Mutating a nanobody against a Saccharibacteria NYN domain protein

The target is an NYN domain-containing protein from Candidatus Saccharibacteria: MNLREAKTYIYIDVSNIRHACLWSCGFVLDFIKLYNYLKEKYPNVQEIRYYEGISSSDSKKMEHFRFLSEKVGYKICSLSRKSYIEPPKYEKYRCANCGSLNNIKVLSKNVKLKSNIDVYLTSDLLECVARSKDPINIIILSCDGDYAEAIKATLRLSPDSCVTVLATPVTEINNCLSVRLKQLSRELDRSNYKLSNINNIRDYVAQSFEGGKNKLKK

The starting nanobody, numbered sequentially along its chain, is: QVQLQESGGGLVQAGGSLRLSCAASGIDISDAHLAWYRQTPGKQRERIAIIEKNGIALYVDSVKGRFTISRDDAKNTMYLQMNSLIPEDTAVYYCNLLYFSEYEELAFWGRGTQVTVSS

Here is the predicted structure of the unmutated complex.
């Protein structure tokens, strides 16, 4: 099998990889530079899919998605984010009057926005694999270990295909890379699974340093 | 306009001490995480310490016990106290400010300050 002629499909878990580059490696990922790098790096790129949740009222983000689709070339794959309230936390205290140990409910006022991006991405990935008659190259940009089962399922369905996970490396401070993705390197053949370090390409994909600042508005 | 300016670098003998400062302007550091990086020629810039907005400090093993990161939010300034310096600490040291919100993630960098530790 000649993977240089195989079709390549690229799946980006945007919030995950953007956060990981910043938190673990200290750089802001430039999605225009990233698109150009991925198109040049991998053979026969069919799609570069951009997975990110969005609130329905966020007109600036909707406009940014339109730019990424129309001017850059991403296939935008978005879901509406759902709000939820974090469960209450309990702290112990000792009553000043009687000395008894009591729990006090500490209400969380943090509203978290959540979307099922990983389920959406995984569903699209497995559909692509099921429709493919020939071995394919699959590139996943994420540090999230929840993709480990999807990767194994992909390779059961298409044993001659190759899955590359492009993620941040293990770091001493603020590590984002899941041990489950690292463990797959021990379980799977190198011809079918590769774990690649996005920090090695930071010079090609990071936002430029401008006047002592670096901004990302996504 | 956000700017980060490092100061306090220079030449020092092995076993000596330096204190680096990073003064921020154009942004309030109280809501941000702050880090020090260093870079030697031919290597990638590495994070050596971070102090989170909640005050928790983390260090890489190579500097733990010798270096102390701190922040003074009232002066909008971060510090790195470097004790027991060794020649391997020779590098350009960079200040880094990280801001996370629901809608944006920002990183700002200083220009760097040279630290040279002679044997």
């Amino acid at each position: 099998m000649n993977l240089r002629e195989a079709k390549t499909y690229i799946y980006i878990d945007v919030s995950n990889i953007r956060h990981a580059c910043l938190w673990s490696c200290g750089f802001v990922l430039d999605f225009i530079k990233l698109y150009n790098y991925l198109k040049e790096k991998y053979p026969n790129v069919q799609e570069i899919r951009y997975y990110e949740g969005i609130s329905s009222s966020d007109s600036k983000k909707m406009e940014h998605f339109r730019f990424l689709s129309e001017k850059v070339g991403y296939k935008i794959c978005s879901l509406s984010r759902k709000s939820y309230i974090e469960p209450p936390k309990y702290e112990k205290y000792r009553c000043a009057n009687c000395g008894s140990l009591n729990n006090i409910k500490v209400l969380s006022k943090n509203v978290k926005l959540k979307s099922n991006i990983d389920v959406y991405l995984t569903s699209d990935l497995l559909e692509c694999v099921a429709r493919s008659k020939d071995p394919i190259n699959i590139i996943i940009l994420s540090c999230d270990g929840d993709y480990a089962e999807a990767i194994k399922a992909t390779l059961r369905l298409s044993p001659d295909s190759c899955v590359t996970v492009l993620a941040t490396p293990v770091t001493e401070i603020n590590n984002c890379l899941s041990v489950r993705l690292k463990q797959l390197s021990r379980e799977l053949d190198r011809s079918n699974y590769k774990l690649s370090n996005i920090n090695n390409i930071r010079d090609y994909v990071a936002q430029s340093f401008e006047g002592g600042k670096n901004k990302l508005k996504k | 306009q956000v700017q980060l300016q490092e100061s306090g670098g220079g030449l020092v003998q092995a076993g000596g001490s330096l204190r680096l400062s990073c003064a921020a302007s154009g942004i309030d550091i109280s809501d941000a995480h702050l880090a020090w990086y260093r870079q030697t020629p031919g290597k990638q810039r590495e994070r050596i310490a971070i102090i989170e907005k909640n005050g928790i400090a983390l260090y890489v093993d190579s500097v733990k016990g010798r270096f102390t990161i701190s922040r003074d939010d009232a002066k909008n300034t971060m510090y790195l106290q470097m004790n027991s310096l060794i020649p391997e600490d020779t590098a350009v040291y960079y200040c880094n400010l990280l801001y996370f919100s629901e809608y944006e993630e920002l990183a700002f960098w200083g220009r760097g300050t040279q630290v040279t530790v002679s044997s």

All structures and binding effects here come from computation, not measurement.

Q: Would you keep the F100->M variant or drop it?

A: Keep it; predicted binding improves. In the nanobody's CDR3, F100 lies against H19, L22 and W23 on a target helix. Methionine retains L22 and W23, and its flexible, nonpolar chain may fit them more easily than a rigid ring. This variant becomes the reference, the best design so far, on which new mutations are made.

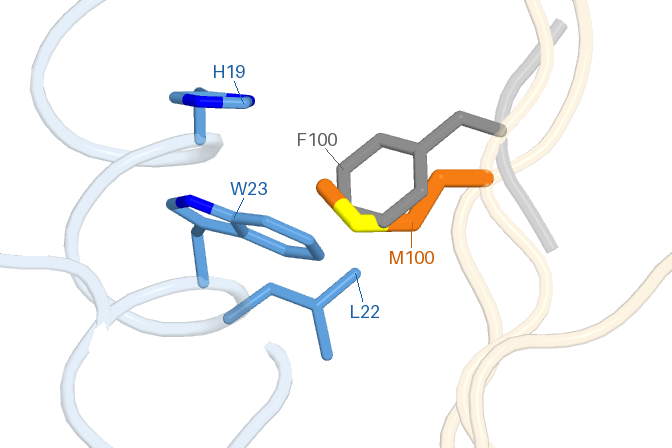
F100->M beside target H19, L22 and W23, with the old side chain gray, the new one orange and target residues blue. The close-ups each come from a single predicted structure, whose polar contacts are dashed; the description keeps to bonds found in a majority of the models.

Q: Is the L98->Y variant better, worse or a tie?

A: Much worse, by prediction. CDR3 residue L98 rests on target L22, whereas the tyrosine variant has no reliable docked position. The large ring may not fit where leucine sits, so L98 stays.

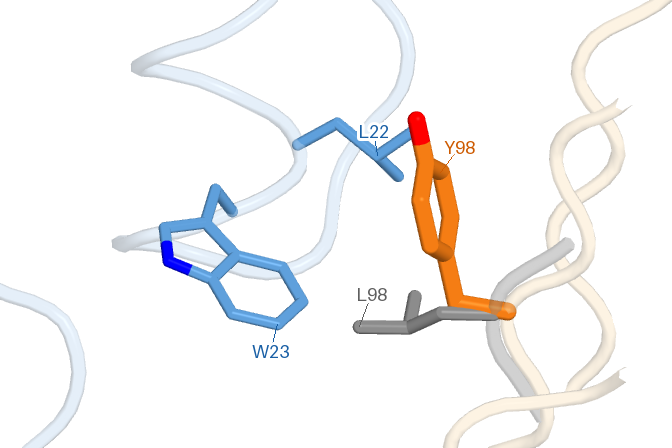
L98->Y laid onto the reference's pose, with target L22 and W23.

Q: What's D28->T/A32->F/L58->Q likely to do to binding?

A: The prediction is that it enhances it. CDR1 positions 28 and 32 make no lasting target contact before or after. In CDR2, glutamine keeps leucine's contact with target I173 and adds a polar tip, which in later models hydrogen-bonds to target N174. That could help, but no mutation can take sole credit. All three join the reference.

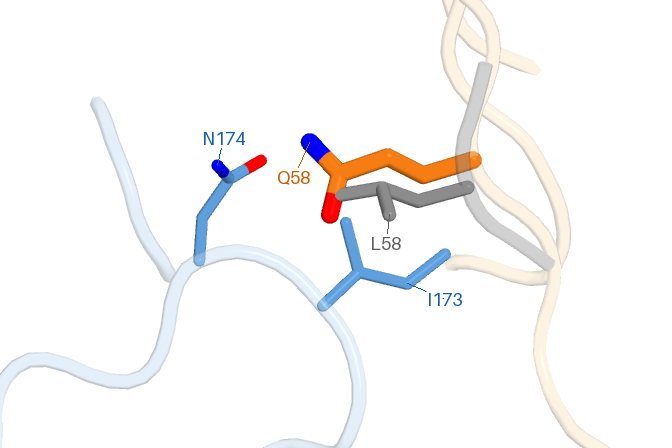
L58->Q with target I173 and N174.

Q: Would you keep A107->F or drop it?

A: Drop it; modelled binding suffers badly. CDR3's A107 only grazes target L22, G26, V28 and F209. Phenylalanine presses on L22, G26 and V28, but the nanobody shifts. Its L98 trades target G26 for W23, and its framework residues Y37 and W109 lose hydrogen bonds to the target backbone at C25 and G26, respectively. The ring seems to act as a wedge.

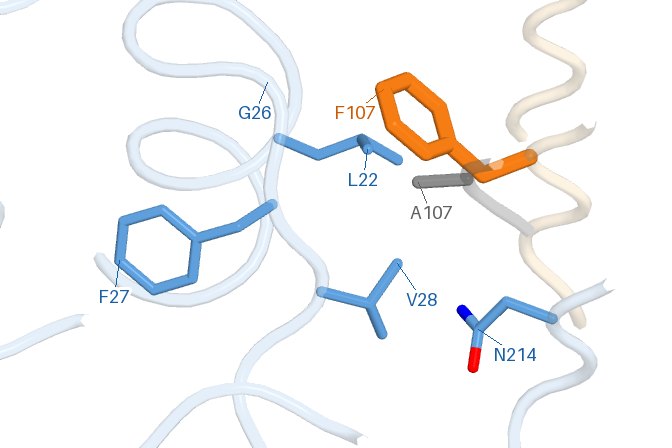
A107->F with target L22, G26, F27, V28 and N214.

Q: How would you tag the reversal M100->F: better, worse or tie?

A: A predicted tie. In this background both side chains cover target H19, L22 and W23, although nanobody Y37 loses its bond to the target's C25 backbone. Methionine's earlier advantage apparently depends on the rest of the design. The reference keeps M100.

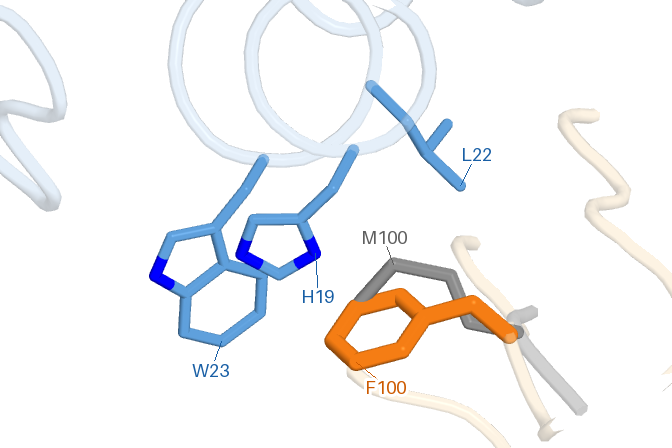
M100->F with target H19, L22 and W23.

Q: What's L106->F likely to do to binding?

A: It is expected to diminish it. L106 in CDR3 brushes target L22 and V28, while phenylalanine lies against target K215. Nanobody A107 gains a backbone hydrogen bond with target N214, and nanobody F108 meets target K213. However, nanobody Y37 and L98 lose their hold on target C25 and G26. New contacts on the target's tail seem a poor exchange, and L106 stays.

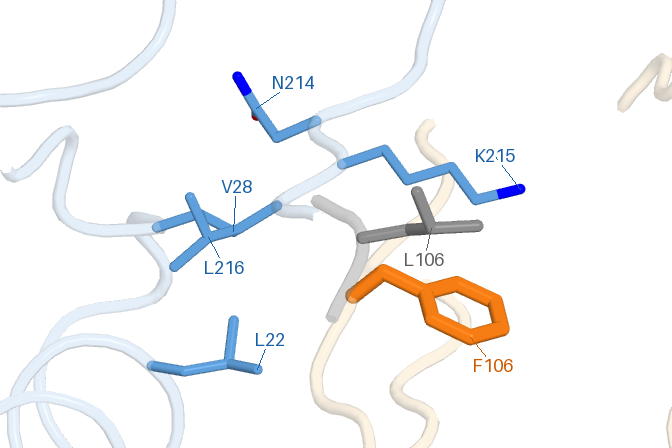
L106->F with target L22, V28, N214, K215 and L216.

Q: Would you keep L98->I or drop it?

A: Keep it; computed binding improves. Leucine touches target L22 and G26, and isoleucine keeps both while adding W23. The two residues are the same size, so branching closer to the backbone probably suits this nonpolar spot better. I98 enters the reference.

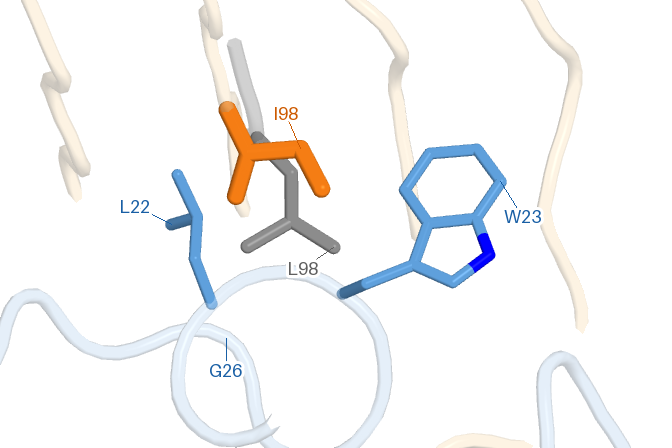
L98->I with target L22, W23 and G26.

Q: Which tag fits H33->W/A107->V/F108->I: better, worse or tie?

A: Worse, with a large predicted loss. CDR1 position 33 stays on target W23, V107 rests on target L22, and position 108 remains marginal. The nanobody moves, and its E102 gains a backbone hydrogen bond to target R18. Meanwhile its Y37 loses the target's C25 and G26 backbone, and its Q44 loses target N200. Crowding at 107 would echo A107->F, but the mutations can't be separated. None is kept.

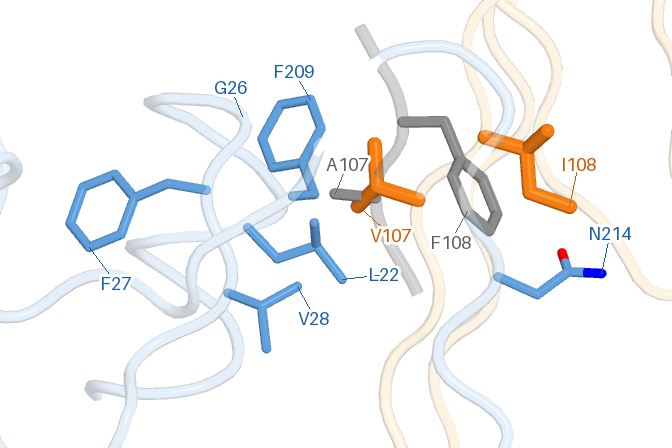
A107->V/F108->I with target L22, G26, F27, V28, F209 and N214.

Q: What's Y59->P/N96->Y/E102->L likely to do to binding?

A: Likely diminish it sharply, as the model finds no convincing complex. In the reference, CDR2's Y59 skims target I173, CDR3's N96 skims target G26, and CDR3's E102 forms a salt bridge with target R81. Proline could distort the backbone, tyrosine could crowd G26, and leucine cannot pair with a charge. Any of these may contribute, and the reference stands.

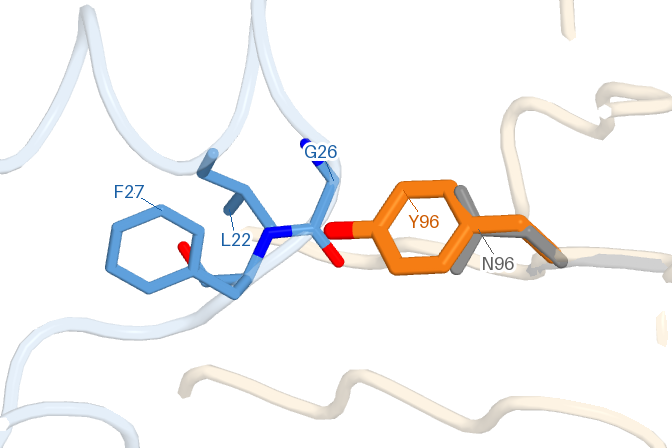
N96->Y laid onto the reference's pose, with target L22, G26 and F27.

Q: Would you keep E105->I or drop it?

A: Drop it; predicted binding suffers. E105 in CDR3 lies along target R18 and L22 and forms a salt bridge with R18. Isoleucine keeps the packing and reaches target L216, and nanobody I50 meets target W23. But the R18 bridge goes, as does the one from nanobody E102 to target R81. Charge pairing seems to matter more here than extra nonpolar contact.

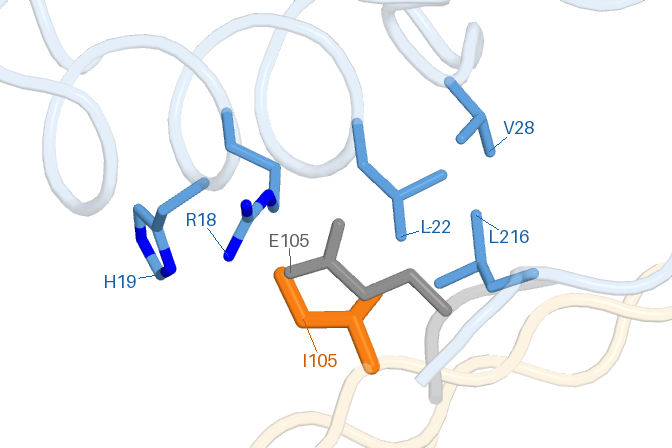
E105->I with target R18, H19, L22, V28 and L216.

Q: Is Y59->I/M100->Y/F108->D better, worse or a tie?

A: Far worse in the prediction, with no dependable binding position. Nanobody Y59 and F108 have only glancing contacts in the reference, while M100 covers target H19, L22 and W23. Phenylalanine is tolerated at 100, so a ring alone is an unlikely cause. Tyrosine's hydroxyl, the new charge at 108 or the change at 59 could be responsible. All three are discarded.

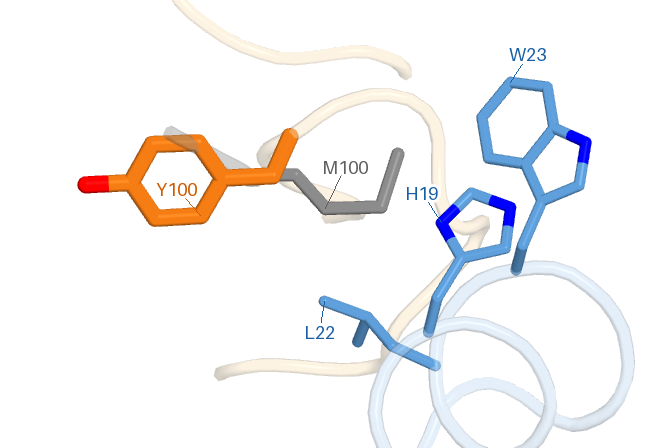
M100->Y laid onto the reference's pose, with target H19, L22 and W23.

Q: What's F32->A/I98->L/M100->F likely to do to binding?

A: Diminish it, according to the model. These mutations restore starting residues. Position 32 still has no stable target contact, position 98 loses target W23, and position 100 loses target H19. Nanobody Y37 and W109 also give up their bonds to the target's C25–G26 backbone. The result agrees with isoleucine's earlier gain, though it doesn't isolate it. The reference is unchanged.

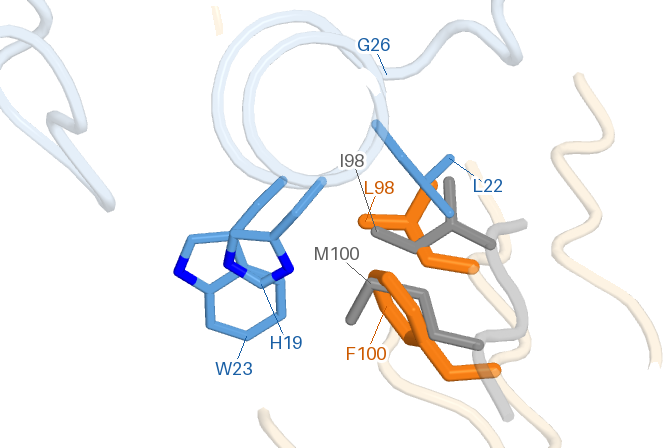
I98->L/M100->F with target H19, L22, W23 and G26.

Q: Would you keep H33->A/I98->S/E102->D or drop it?

A: Drop it; computed binding suffers heavily. Every side chain shrinks. A33 no longer reaches target W23, S98 retains L22 but loses W23 and G26, and the shorter acid D102 misses target R81. Uncovering the tryptophan and breaking the salt bridge probably both hurt, in unknown proportions.

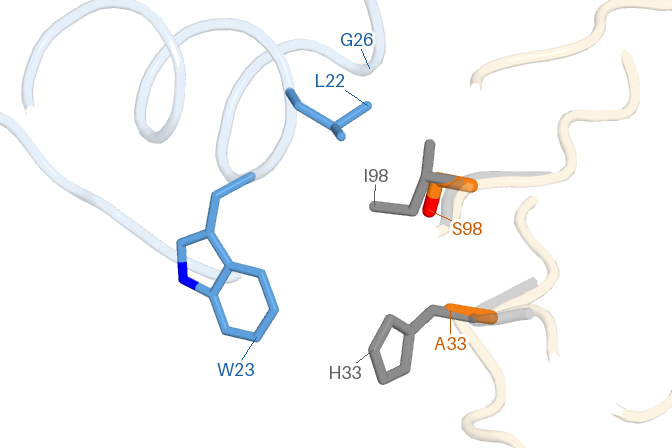
H33->A/I98->S with target L22, W23 and G26.

Q: How would you tag Y103->W: better, worse or tie?

A: A tie, as modelled. Y103 in CDR3 just reaches target D58, and tryptophan finds no steady partner. The bridge from nanobody E102 to target R81 disappears too, suggesting that it is not essential by itself. The reference keeps Y103.

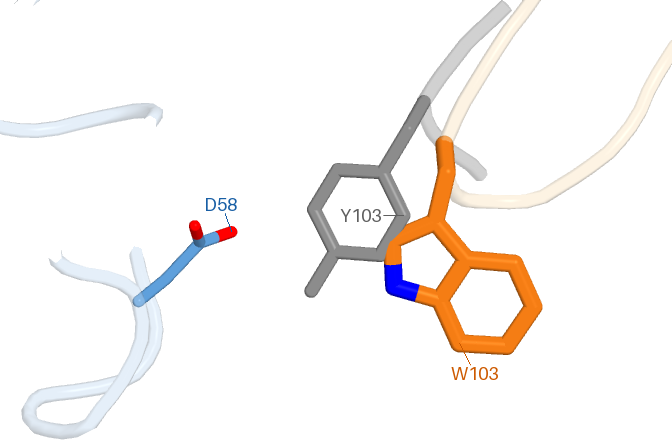
Y103->W with target D58.

Q: What's Q58->E/Y103->R/F108->H likely to do to binding?

A: It is predicted to diminish it greatly, leaving no trustworthy docking. In the reference, Q58 rests on target I173 and hydrogen-bonds to N174, while Y103 and F108 hardly engage the target. Glutamate would bring a negative charge toward the loop bearing target E172, and arginine a positive one toward a site with several basic residues. The cause remains uncertain, and none is carried forward.

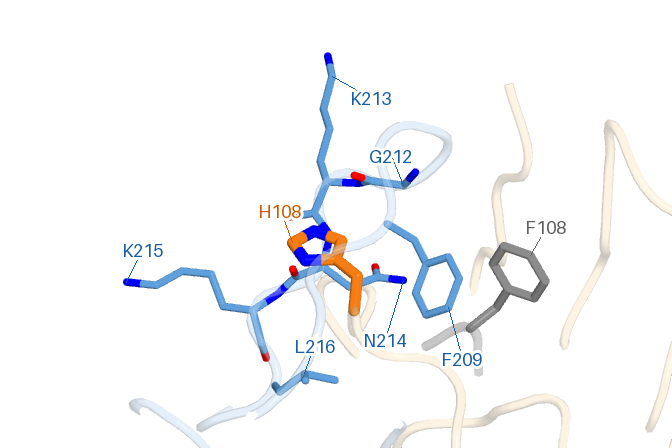
F108->H laid onto the reference's pose, with target F209, G212, K213, N214, K215 and L216.

The best design overall carries D28->T/A32->F/L58->Q/L98->I/F100->M. It is predicted to bind far better than the start, with moderate confidence in the modelled interface.

Its sequence is: QVQLQESGGGLVQAGGSLRLSCAASGITISDFHLAWYRQTPGKQRERIAIIEKNGIAQYVDSVKGRFTISRDDAKNTMYLQMNSLIPEDTAVYYCNLIYMSEYEELAFWGRGTQVTVSS

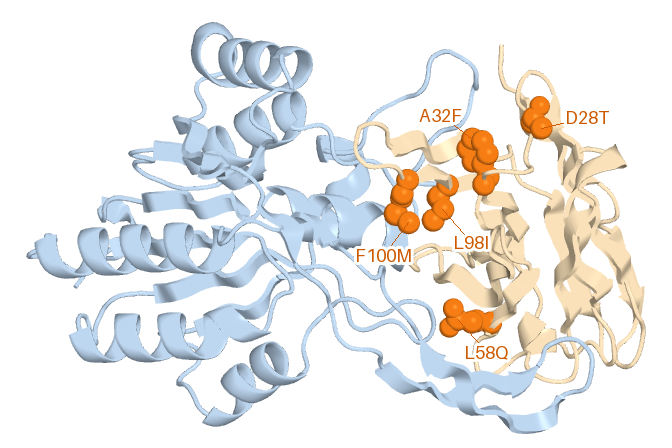
The final complex, with the target pale blue, the nanobody pale orange and side chains that differ from the start as orange spheres.

Q: What does this target want from a binder?

A: The predictions favor well-fitted nonpolar cover for target L22 and W23. Isoleucine is the best residue tried at nanobody position 98, and methionine suits 100, with phenylalanine comparable in one background. Nanobody H33 and E52 also rest on W23. Beside this patch, the predictions favor glutamate at 105 to pair with target R18. The bridge from nanobody E102 to target R81 looks less critical.

The favored pose also relies on framework hydrogen bonds. Nanobody Y37, R47 and W109 bind the target backbone at W23, C25 and G26, and nanobody Q44 binds target N199 and N200. On the target's E172–N174 loop, nanobody I50, Q58 and V60 cover I173, with the neutral amide of Q58 bonding to N174.

The predictions argue against large rings at nanobody positions 98, 106 and 107, and against removing the charge at 105. More tentatively, they disfavor shrinking the residues that cover target W23, and replacing F108, which is only changed in combinations. Above all, they favor keeping the binder seated on target C25 and G26 over gaining contacts that displace it.